How does a small protein hold on to an exposed stretch of β-sheet and its neighboring loops? The backbone offers hydrogen bonds, but the side chains mix charged, polar and nonpolar groups, and a binder has to accommodate them all. Our target is a bacterial SIR2-like domain-containing protein, and our binder is a 79-residue minibinder. All structures and binding effects here are computed, and only experiments could confirm them.

The target sequence is: MEKVTYILGAGFSAPLGLPVMSNFLFKSKDMYYENQDTYTHFKKVFDSIESLSISKNYYNSNLFNIEEILSLTEMMDFLDGKKLSEAFTKYIADVISYHTPQMKPYDGGALPGNWYDFVFGSSGPLTKYGYFVGNLLRMTFCEGRKAKALPGSDEREFHAAVSKEESIRYSVLTMNYDLVLENVASFVKNHFVTDGTLSFEKSNYDPEWELCHLSKLHGCLEGGIIVPPTWAKGTHPQVVPAWKTAYQVLRDTNHIRFIGYSLPESDSYIKYLLKSAVVGCKHLKTIDVICLDPDGSVKTRFDDLLEFGYYRFKNVSVTDYLDSLVRTTQEIRRNNYGNRTTITMNSLEKVHAAFWASK

The starting binder is: MGEPRYMTFEELKELLPDLHLRIDDDGVEVYTFDPDVDIDIVEHTEDRVVIRVEDGDYIYFVFVDKDGNITVEEYPRDN

Modelled complex:
């Protein structure tokens, strides 16, 4: 059984319009001015940011770095007993949630005859992320029949489950707080009849990898956990379980795939997590990096970290990788009578290999 | 025609492991994730529901009466 781990950075979610460090404050101020009654707590955050600014002339380059501001507010809470980090956490959660697109169900409710085109909702920016998650969770879909208790009435019912085939198993480590992956899984669970198995494993390490792990190393908007990455790294009590699971995932994985992760210097402890778990490990076969890198600095940072012979770097948009999944990762089968369709998400590895063979 | 045979849910599951059958107050539901298994509702009356299942070399007719009792007829496929 081959085990594949995706490591996701901010570049994975950026094409969806989620805020990044450089535009976070600007986007949040737009929200505030559009609806001050809903976001009254933003005022406290803006006032705190202003008071933390010693002078715009002396420190202007760092005034809009949300990571640095998070680190300062956490230090002030520790030293002065202020409760700034609690307000800041709510602020970050609200800004990210507001800018996170939602999957839109098929217009009109009931799925049409070509229902297989809509298993991940109506066409939109999240559709390609749906195909990604569908493959990670090994989703399969079918149409069933329901004879209603009233005579002569038959309905089509649409079911989703995890495929039981012996195949590749997936895990995810992410630096992101957002719920993009979780929202796709929840959409399927809410719009298809399921047996309750279409979920990421977020809490415990499953050594058999029957479940797809999702370890959120900096916290999660669900539960209101946001951990600054600069000084309260993997020792923060609320993320220790995620870090322990990530360590086990990395020790057991055969392949590592970085998507949209620039290996920023502020994440120096991620380098030590990787080195302690995987560098020099004999069962690790490949490391692939997919990241937009117009100036070459991301590749340089990965070159400095990795001396692994199977390391590959592709300077492309995450959108290009995800678009390749939409056209190629669903297997559609029809029955002999042509009146029932079954779908299995199972071609990710074939598409991944073809992606690297192109250009 | 084959002889009808009463079956429990467990016996039906052993015979047709890829078939999912649910019987409740809303009605009778049947589905499969196996693309090689064909299913269809071929009769739906006040007295019963009849489901045709093609699986391998056999065609099965699964009869569900108004009380939820299951009987099955088995026929070889036309070769």
């Amino acid at each position: 059984m081959e085990k594949v781990t995706y490591i996701l950075g901010a570049g994975f979610s950026a094409p969806l319009g989620l805020p990044v460090m450089s535009n976070f404050l600007f986007k949040s101020k737009d929200m505030y001015y559009e609806n001050q009654d809903t976001y009254t707590h933003f005022k406290k955050v803006f006032d705190s940011i202003e008071s933390l600014s010693i002078s715009k002339n002396y420190y202007n380059s760092n005034l809009f770095n949300i990571e640095e501001i998070l680190s300062l507010t956490e230090m002030m809470d520790f030293l002065d007993g202020k409760k700034l980090s609690e307000a800041f956490t709510k602020y970050i959660a609200d800004v990210i949630s507001y800018h996170t697109p939602q999957m839109k169900p098929y217009d009109g409710g009931a799925l049409p005859g070509n229902w297989y085109d809509f298993v991940f909702g109506s066409s939109g920016p999240l559709t390609k992320y749906g195909y990604f998650v569908g493959n990670l969770l090994r989703m399969t879909f079918c149409e069933g029949r329901k004879a209603k208790a009233l005579p002569g009435s038959d309905e089509r019912e649409f079911h989703a489950a995890v495929s039981k085939e012996e195949s590749i198993r997936y895990s995810v480590l992410t630096m992101n707080y957002d719920l993009v992956l979780e929202n796709v899984a929840s959409f399927v669970k809410n719009h298809f009849v399921t047996d309750g198995t279409l979920s990421f494993e977020k809490s415990n390490y499953d050594p058999e990898w029957e479940l797809c792990h999702l370890s959120k190393l900096h916290g999660c908007l669900e539960g209101g956990i946001i951990v600054p990455p600069t000084w309260a790294k993997g020792t923060h009590p609320q993320v220790v379980p995620a870090w322990k699971t990530a360590y086990q995932v990395l020790r057991d994985t055969n392949h590592i795939r970085f998507i949209g992760y620039s290996l920023p210097e502020s994440d120096s402890y991620i380098k030590y997590l990787l080195k302690s778990a995987v560098v020099g490990c004999k069962h690790l076969k490949t490391i692939d990096v997919i990241c937009l890198d117009p100036d070459g600095s991301v590749k340089t940072r990965f070159d400095d970290l990795l001396e692994f012979g199977y390391y590959r770097f592709k300077n492309v948009s995450v959108t290009d990788y995800l678009d390749s999944l939409v056209r190629t990762t669903q297997e559609i089968r029809r029955n002999n009578y042509g009146n029932r369709t079954t779908i299995t998400m199972n071609s990710l590895e074939k598409v991944h290999a073809a992606f690297w063979a192109s250009k | 025609m084959g002889e009808p045979r009463y079956m429990t849910f467990e016996e039906l599951k052993e015979l047709l492991p890829d078939l999912h059958l649910r019987i409740d107050d809303d009605g009778v539901e049947v589905y499969t994730f196996d693309p090689d298994v064909d299913i269809d509702i071929v009769e739906h009356t006040e007295d019963r529901v009849v489901i045709r299942v093609e699986d391998g070399d056999y065609i099965y007719f699964v009869f569900v009466d108004k009380d939820g009792n299951i009987t099955v007829e088995e026929y070889p496929r036309d070769n």

In the starting model, the binder's third strand pairs with the target backbone at Arg145 and Ala147, while the following loop and fourth strand extend the interface. This design is our current lead, and a script chooses each substitution.

Trial 1 is p.Tyr31Gln. The binder's Tyr31, on the third strand, rests against the target's Cys142 and His159. The variant ranks far lower. No reliable bound arrangement emerges, so we can only infer that a flexible, polar amide is a poor replacement for the ring's broad surface.

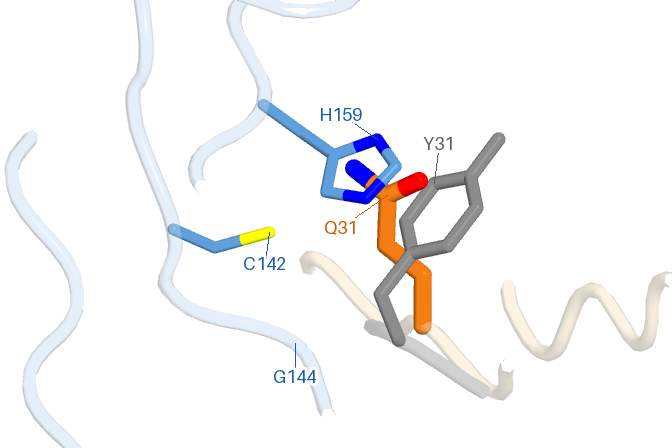
The p.Tyr31Gln variant is overlaid on the lead's pose near Cys142, Gly144 and His159, with the old side chain gray, the new one orange and target residues blue. These views use one predicted model apiece and draw its polar contacts as dashes; the text goes by what most predictions agree on, which may be fewer bonds.

Trial 2, p.Val28Ala, changes a third-strand residue whose backbone hydrogen-bonds to that of the target's Ala147. This is predicted to be strongly deleterious, and the binder's placement becomes uncertain. Alanine could make the same backbone bond, but it favors strands less than valine does, which may unsettle the pairing.

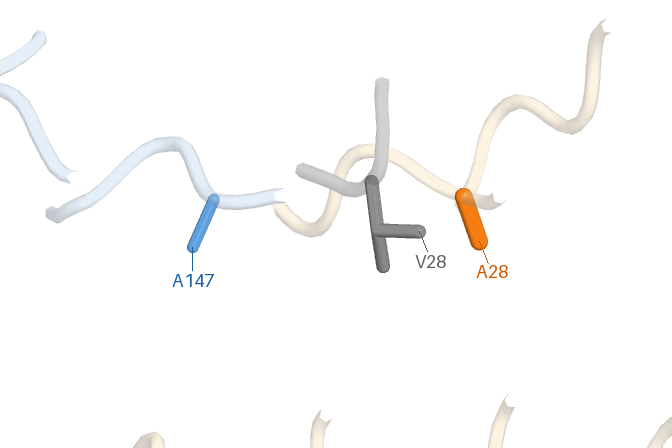
The p.Val28Ala site appears beside the target's Ala147.

Trial 3 takes us to the fourth strand with p.Ile41Met. The isoleucine lies against the target's Arg145, Ala147 and Asp154. The modelled interaction gets weaker. Methionine reaches the same partners, although the binder's His44 loses its hydrogen bond to Asp154. Perhaps a stiff, branched side chain fits here better than a flexible one.

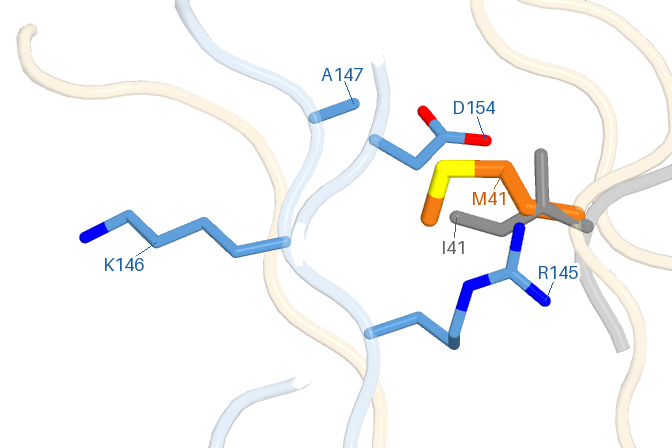
Target residues Arg145, Lys146, Ala147 and Asp154 surround p.Ile41Met.

Trial 4 is p.Phe33Arg, in the loop after the third strand. Phe33 nestles among the target's Thr140, Phe141, Cys142, His159, Ala160 and Ala161. The design ranks much lower. Arginine retains only Thr140 and Cys142, suggesting that a long, charged chain cannot cover this largely nonpolar patch.

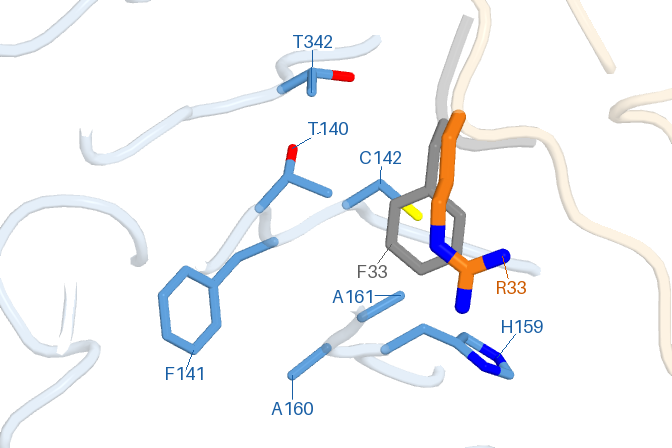
Here p.Phe33Arg is shown with target residues including Thr140, Phe141, Cys142 and His159.

In trial 5, p.Thr45Val alters a fourth-strand residue with no persistent target contact. The substitution is predicted to be highly deleterious, leaving no dependable model of the complex. Swapping a hydroxyl for a methyl might disturb the binder's own structure, but the contacts do not explain the result.

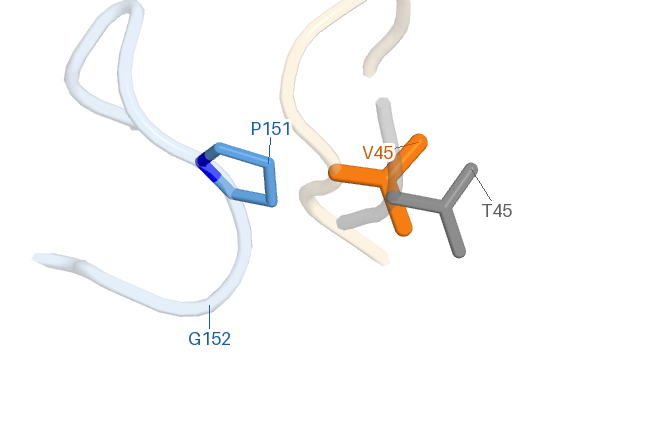
The p.Thr45Val variant is superposed on the lead's pose near the target's Pro151 and Gly152.

Trial 6 is p.Ile39Phe, also on the fourth strand, where isoleucine touches the target's Arg340. The modelled interaction gets stronger. Phenylalanine keeps Arg340 and adds Arg145, plausibly because an aromatic face pairs well with arginine's flat, positive end. Elsewhere, the binder's Glu29 loses its hydrogen bond to His159 and settles against Glu157, while His44 loses its bond to Asp154. This variant becomes the current lead.

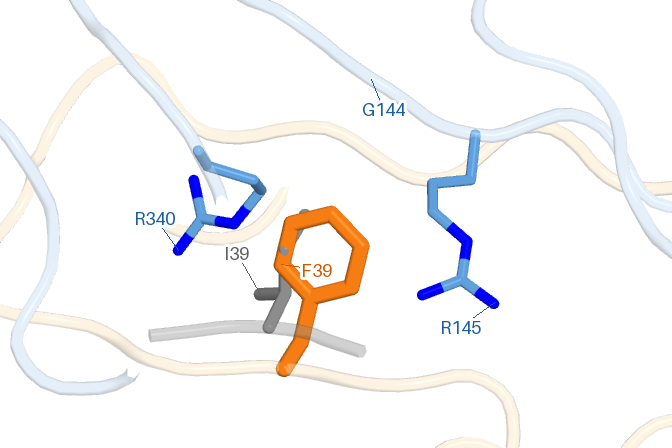
The target's Gly144, Arg145 and Arg340 are drawn around p.Ile39Phe.

Trial 7, p.Tyr31Val, revisits the ring that contacts the target's Cys142 and His159. It ranks lower than the current lead. Valine touches Gly144 and His159 but misses Cys142. Together with the glutamine result, this suggests that the position benefits from tyrosine's size and flat shape.

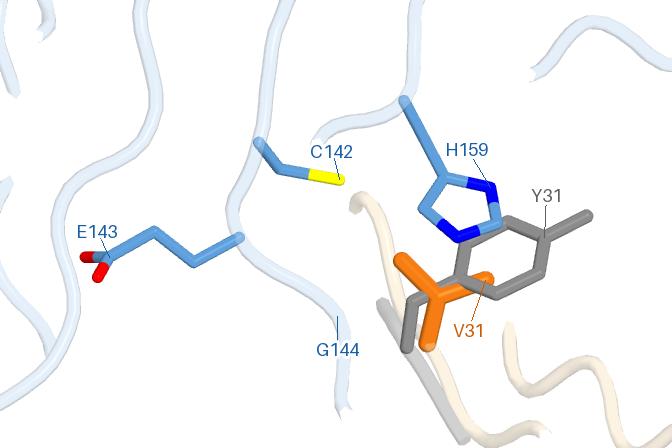
This view places p.Tyr31Val beside the target's Cys142, Glu143, Gly144 and His159.

Trial 8 is p.Arg22Gln, on the second strand, where arginine only grazes the target's Val193. The predicted effect is deleterious. Glutamine makes no lasting contact, and more distant interactions disappear, including that between the binder's Ile41 and the target's Asp154. The effect may be indirect, since the original contact seems too slight to account for it.

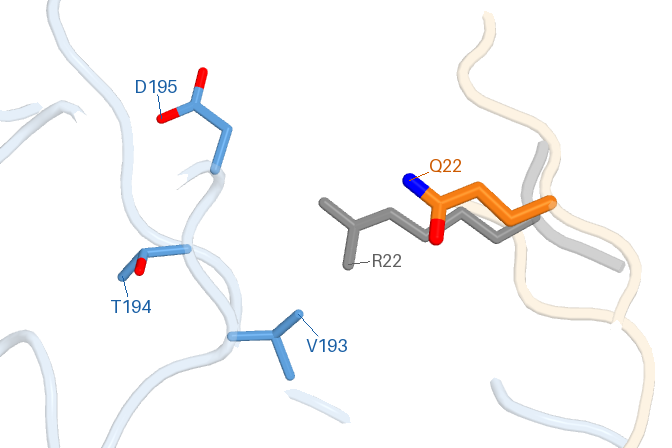
The p.Arg22Gln site is seen with the target's Val193, Thr194 and Asp195.

Trial 9, p.Phe33Glu, replaces the ring lying across the target's Thr140 to Cys142 and His159 to Ala161. The variant ranks far lower, and the prediction cannot place it with confidence. As with arginine, the likely problem is losing a broad nonpolar surface while introducing a charge that prefers water.

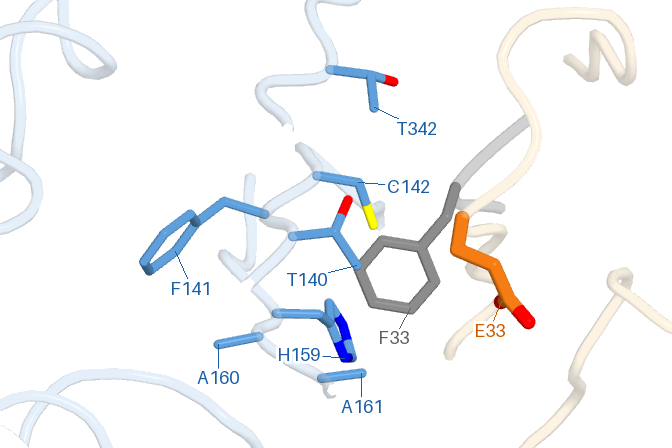
The p.Phe33Glu variant is laid over the lead's pose near target residues including Phe141, Cys142 and His159.

Trial 10 is p.Val28Tyr, at the backbone pairing with the target's Ala147. It is predicted to be severely deleterious. Again there is no trustworthy bound structure. With both a smaller and a larger replacement faring badly, valine's compact, branched shape may be what supports this strand.

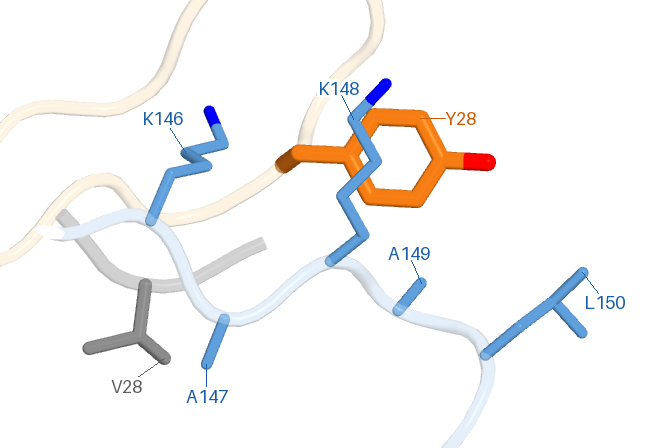
An overlay on the lead's pose shows p.Val28Tyr beside the target's Lys146 through Leu150.

Trial 11 moves next door with p.Glu29Ser. The glutamate lies against the target's Lys146 and Glu157, bringing like charges close together. The substitution is predicted to be beneficial. Serine gives up the Lys146 contact and hydrogen-bonds to Glu157, so a repulsion has probably become an attraction. We carry it forward, and the current lead is now p.Glu29Ser+p.Ile39Phe.

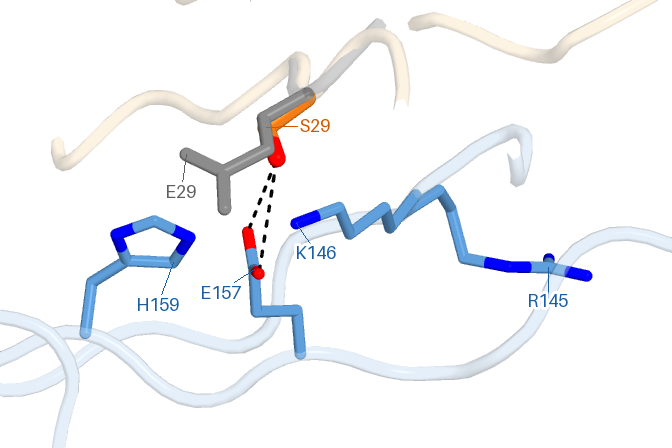
Around p.Glu29Ser are the target's Arg145, Lys146, Glu157 and His159.

Trial 12, p.Ile70Lys, concerns a seventh-strand residue that makes no stable contact with the target. Its predicted effect is neutral. Lysine also stays clear of the interface, which probably explains why the charge is tolerated. We keep isoleucine.

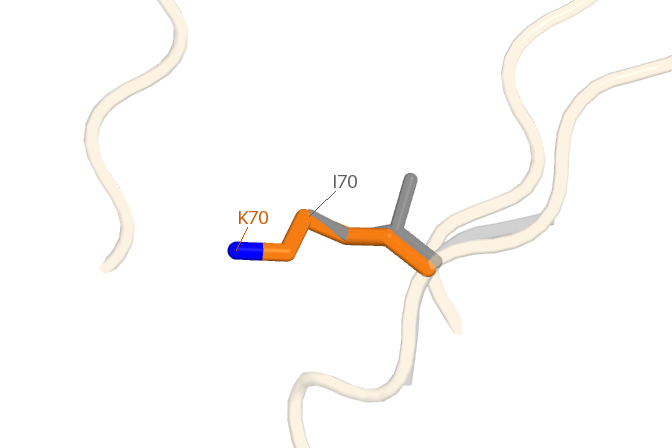
The p.Ile70Lys site has no target residue close enough to draw.

Trial 13 is p.His20Phe, on the second strand, where histidine has no regular target partner. The design ranks about the same. Phenylalanine finds no partner either, so its more hydrophobic ring seems to add nothing, and histidine stays.

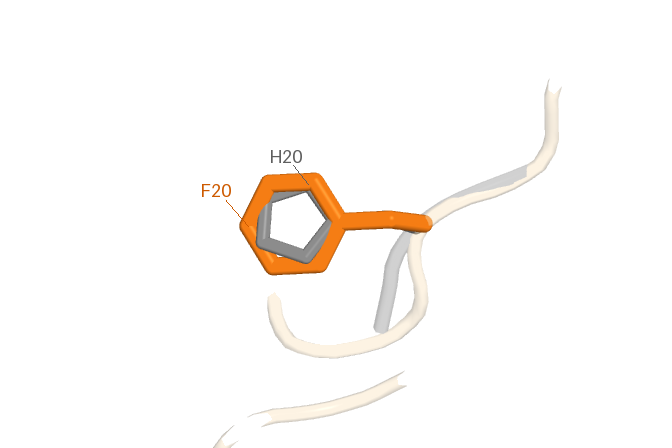
The close-up of p.His20Phe includes no nearby target residues.

In trial 14, p.Thr32Ser trims a third-strand residue that brushes the target's Cys142, Arg340 and Thr342. The modelled interaction is essentially unchanged. Serine makes a hydrogen bond with Arg340 involving the backbone, and contacts elsewhere come and go. Threonine's methyl appears dispensable, but the current lead stands.

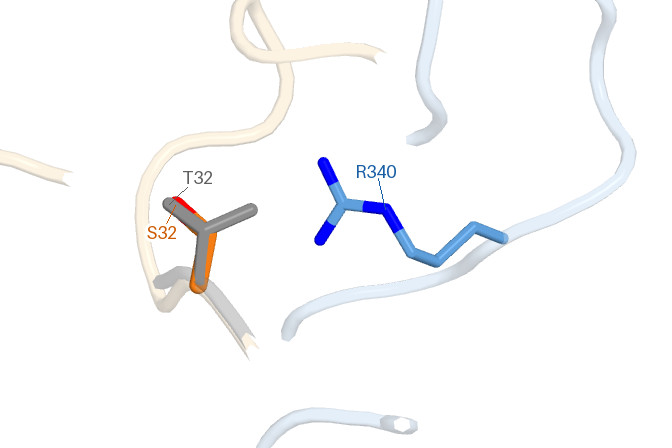
The target's Arg340 is drawn next to p.Thr32Ser.

Trial 15 is p.Met1Gly, at the binder's amino terminus, which has no sustained target contact. This is predicted to be neutral. Glycine likewise stays out of contact, and the loss of the binder's Asp38 and Arg52 hydrogen bonds to Tyr337 carries no evident cost. Methionine remains.

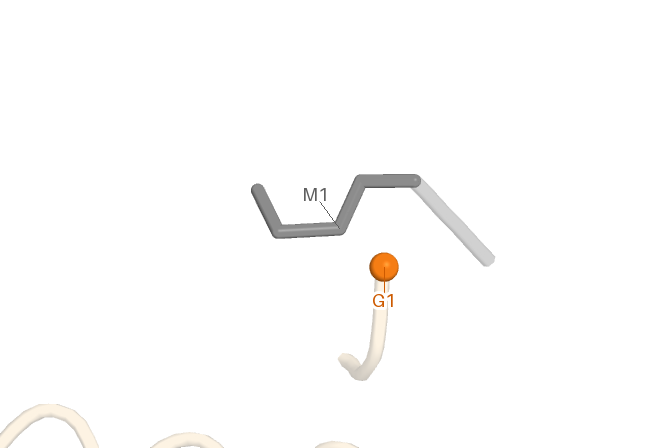
The p.Met1Gly site is shown with the old binder laid onto the new pose and no target residue nearby.

Trial 16, p.Phe33Ile, changes the loop residue that covers the target's Phe141, Cys142, His159 and their neighbors. The modelled interaction weakens. Isoleucine reaches only Thr140. It is less damaging than either charged replacement, but nonpolar character alone apparently cannot stand in for the ring's shape and reach.

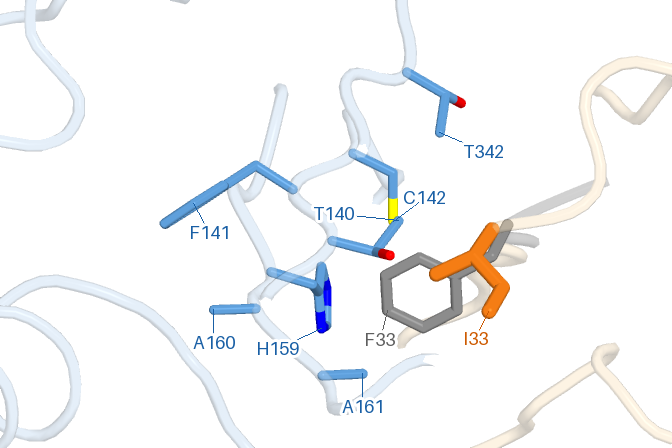
The view of p.Phe33Ile includes the target's Thr140, Phe141, Cys142 and His159.

The best design overall is p.Glu29Ser+p.Ile39Phe. It ranks far higher than the starting binder, and its interface is predicted with confidence.

Its sequence is: MGEPRYMTFEELKELLPDLHLRIDDDGVSVYTFDPDVDFDIVEHTEDRVVIRVEDGDYIYFVFVDKDGNITVEEYPRDN

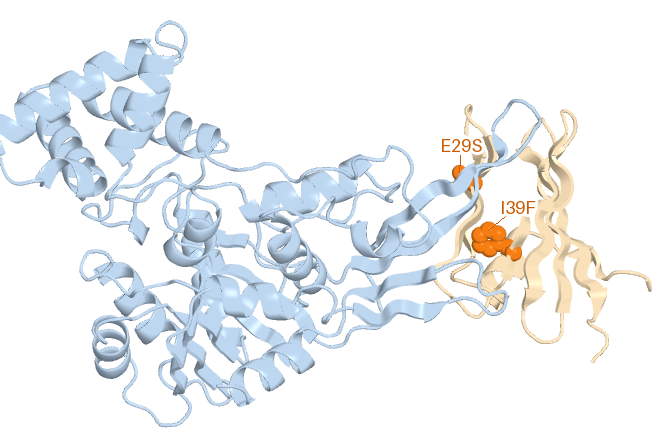
The final complex shows the target in pale blue, the binder in pale orange and the substituted side chains as orange spheres.

So what does this target want? The predictions favor a binder strand paired with the target's Arg145 and Ala147, with valine at binder position 28. They favor aromatic rings at three positions: Tyr31 against Cys142 and His159, Phe33 across the patch around Phe141, and Phe39 against Arg145 and Arg340. Position 29 does better with a small, neutral hydrogen-bond donor facing Glu157, and position 41 with isoleucine than with methionine. The binder's Asp26, Asp38 and His44 add modelled polar contacts, though no trial tests them directly.

The predictions argue against charge at position 33, an acid beside Glu157, resizing Val28 or giving up those rings. They also favor keeping Arg22 and Thr45, whose importance a map of contacts alone would miss.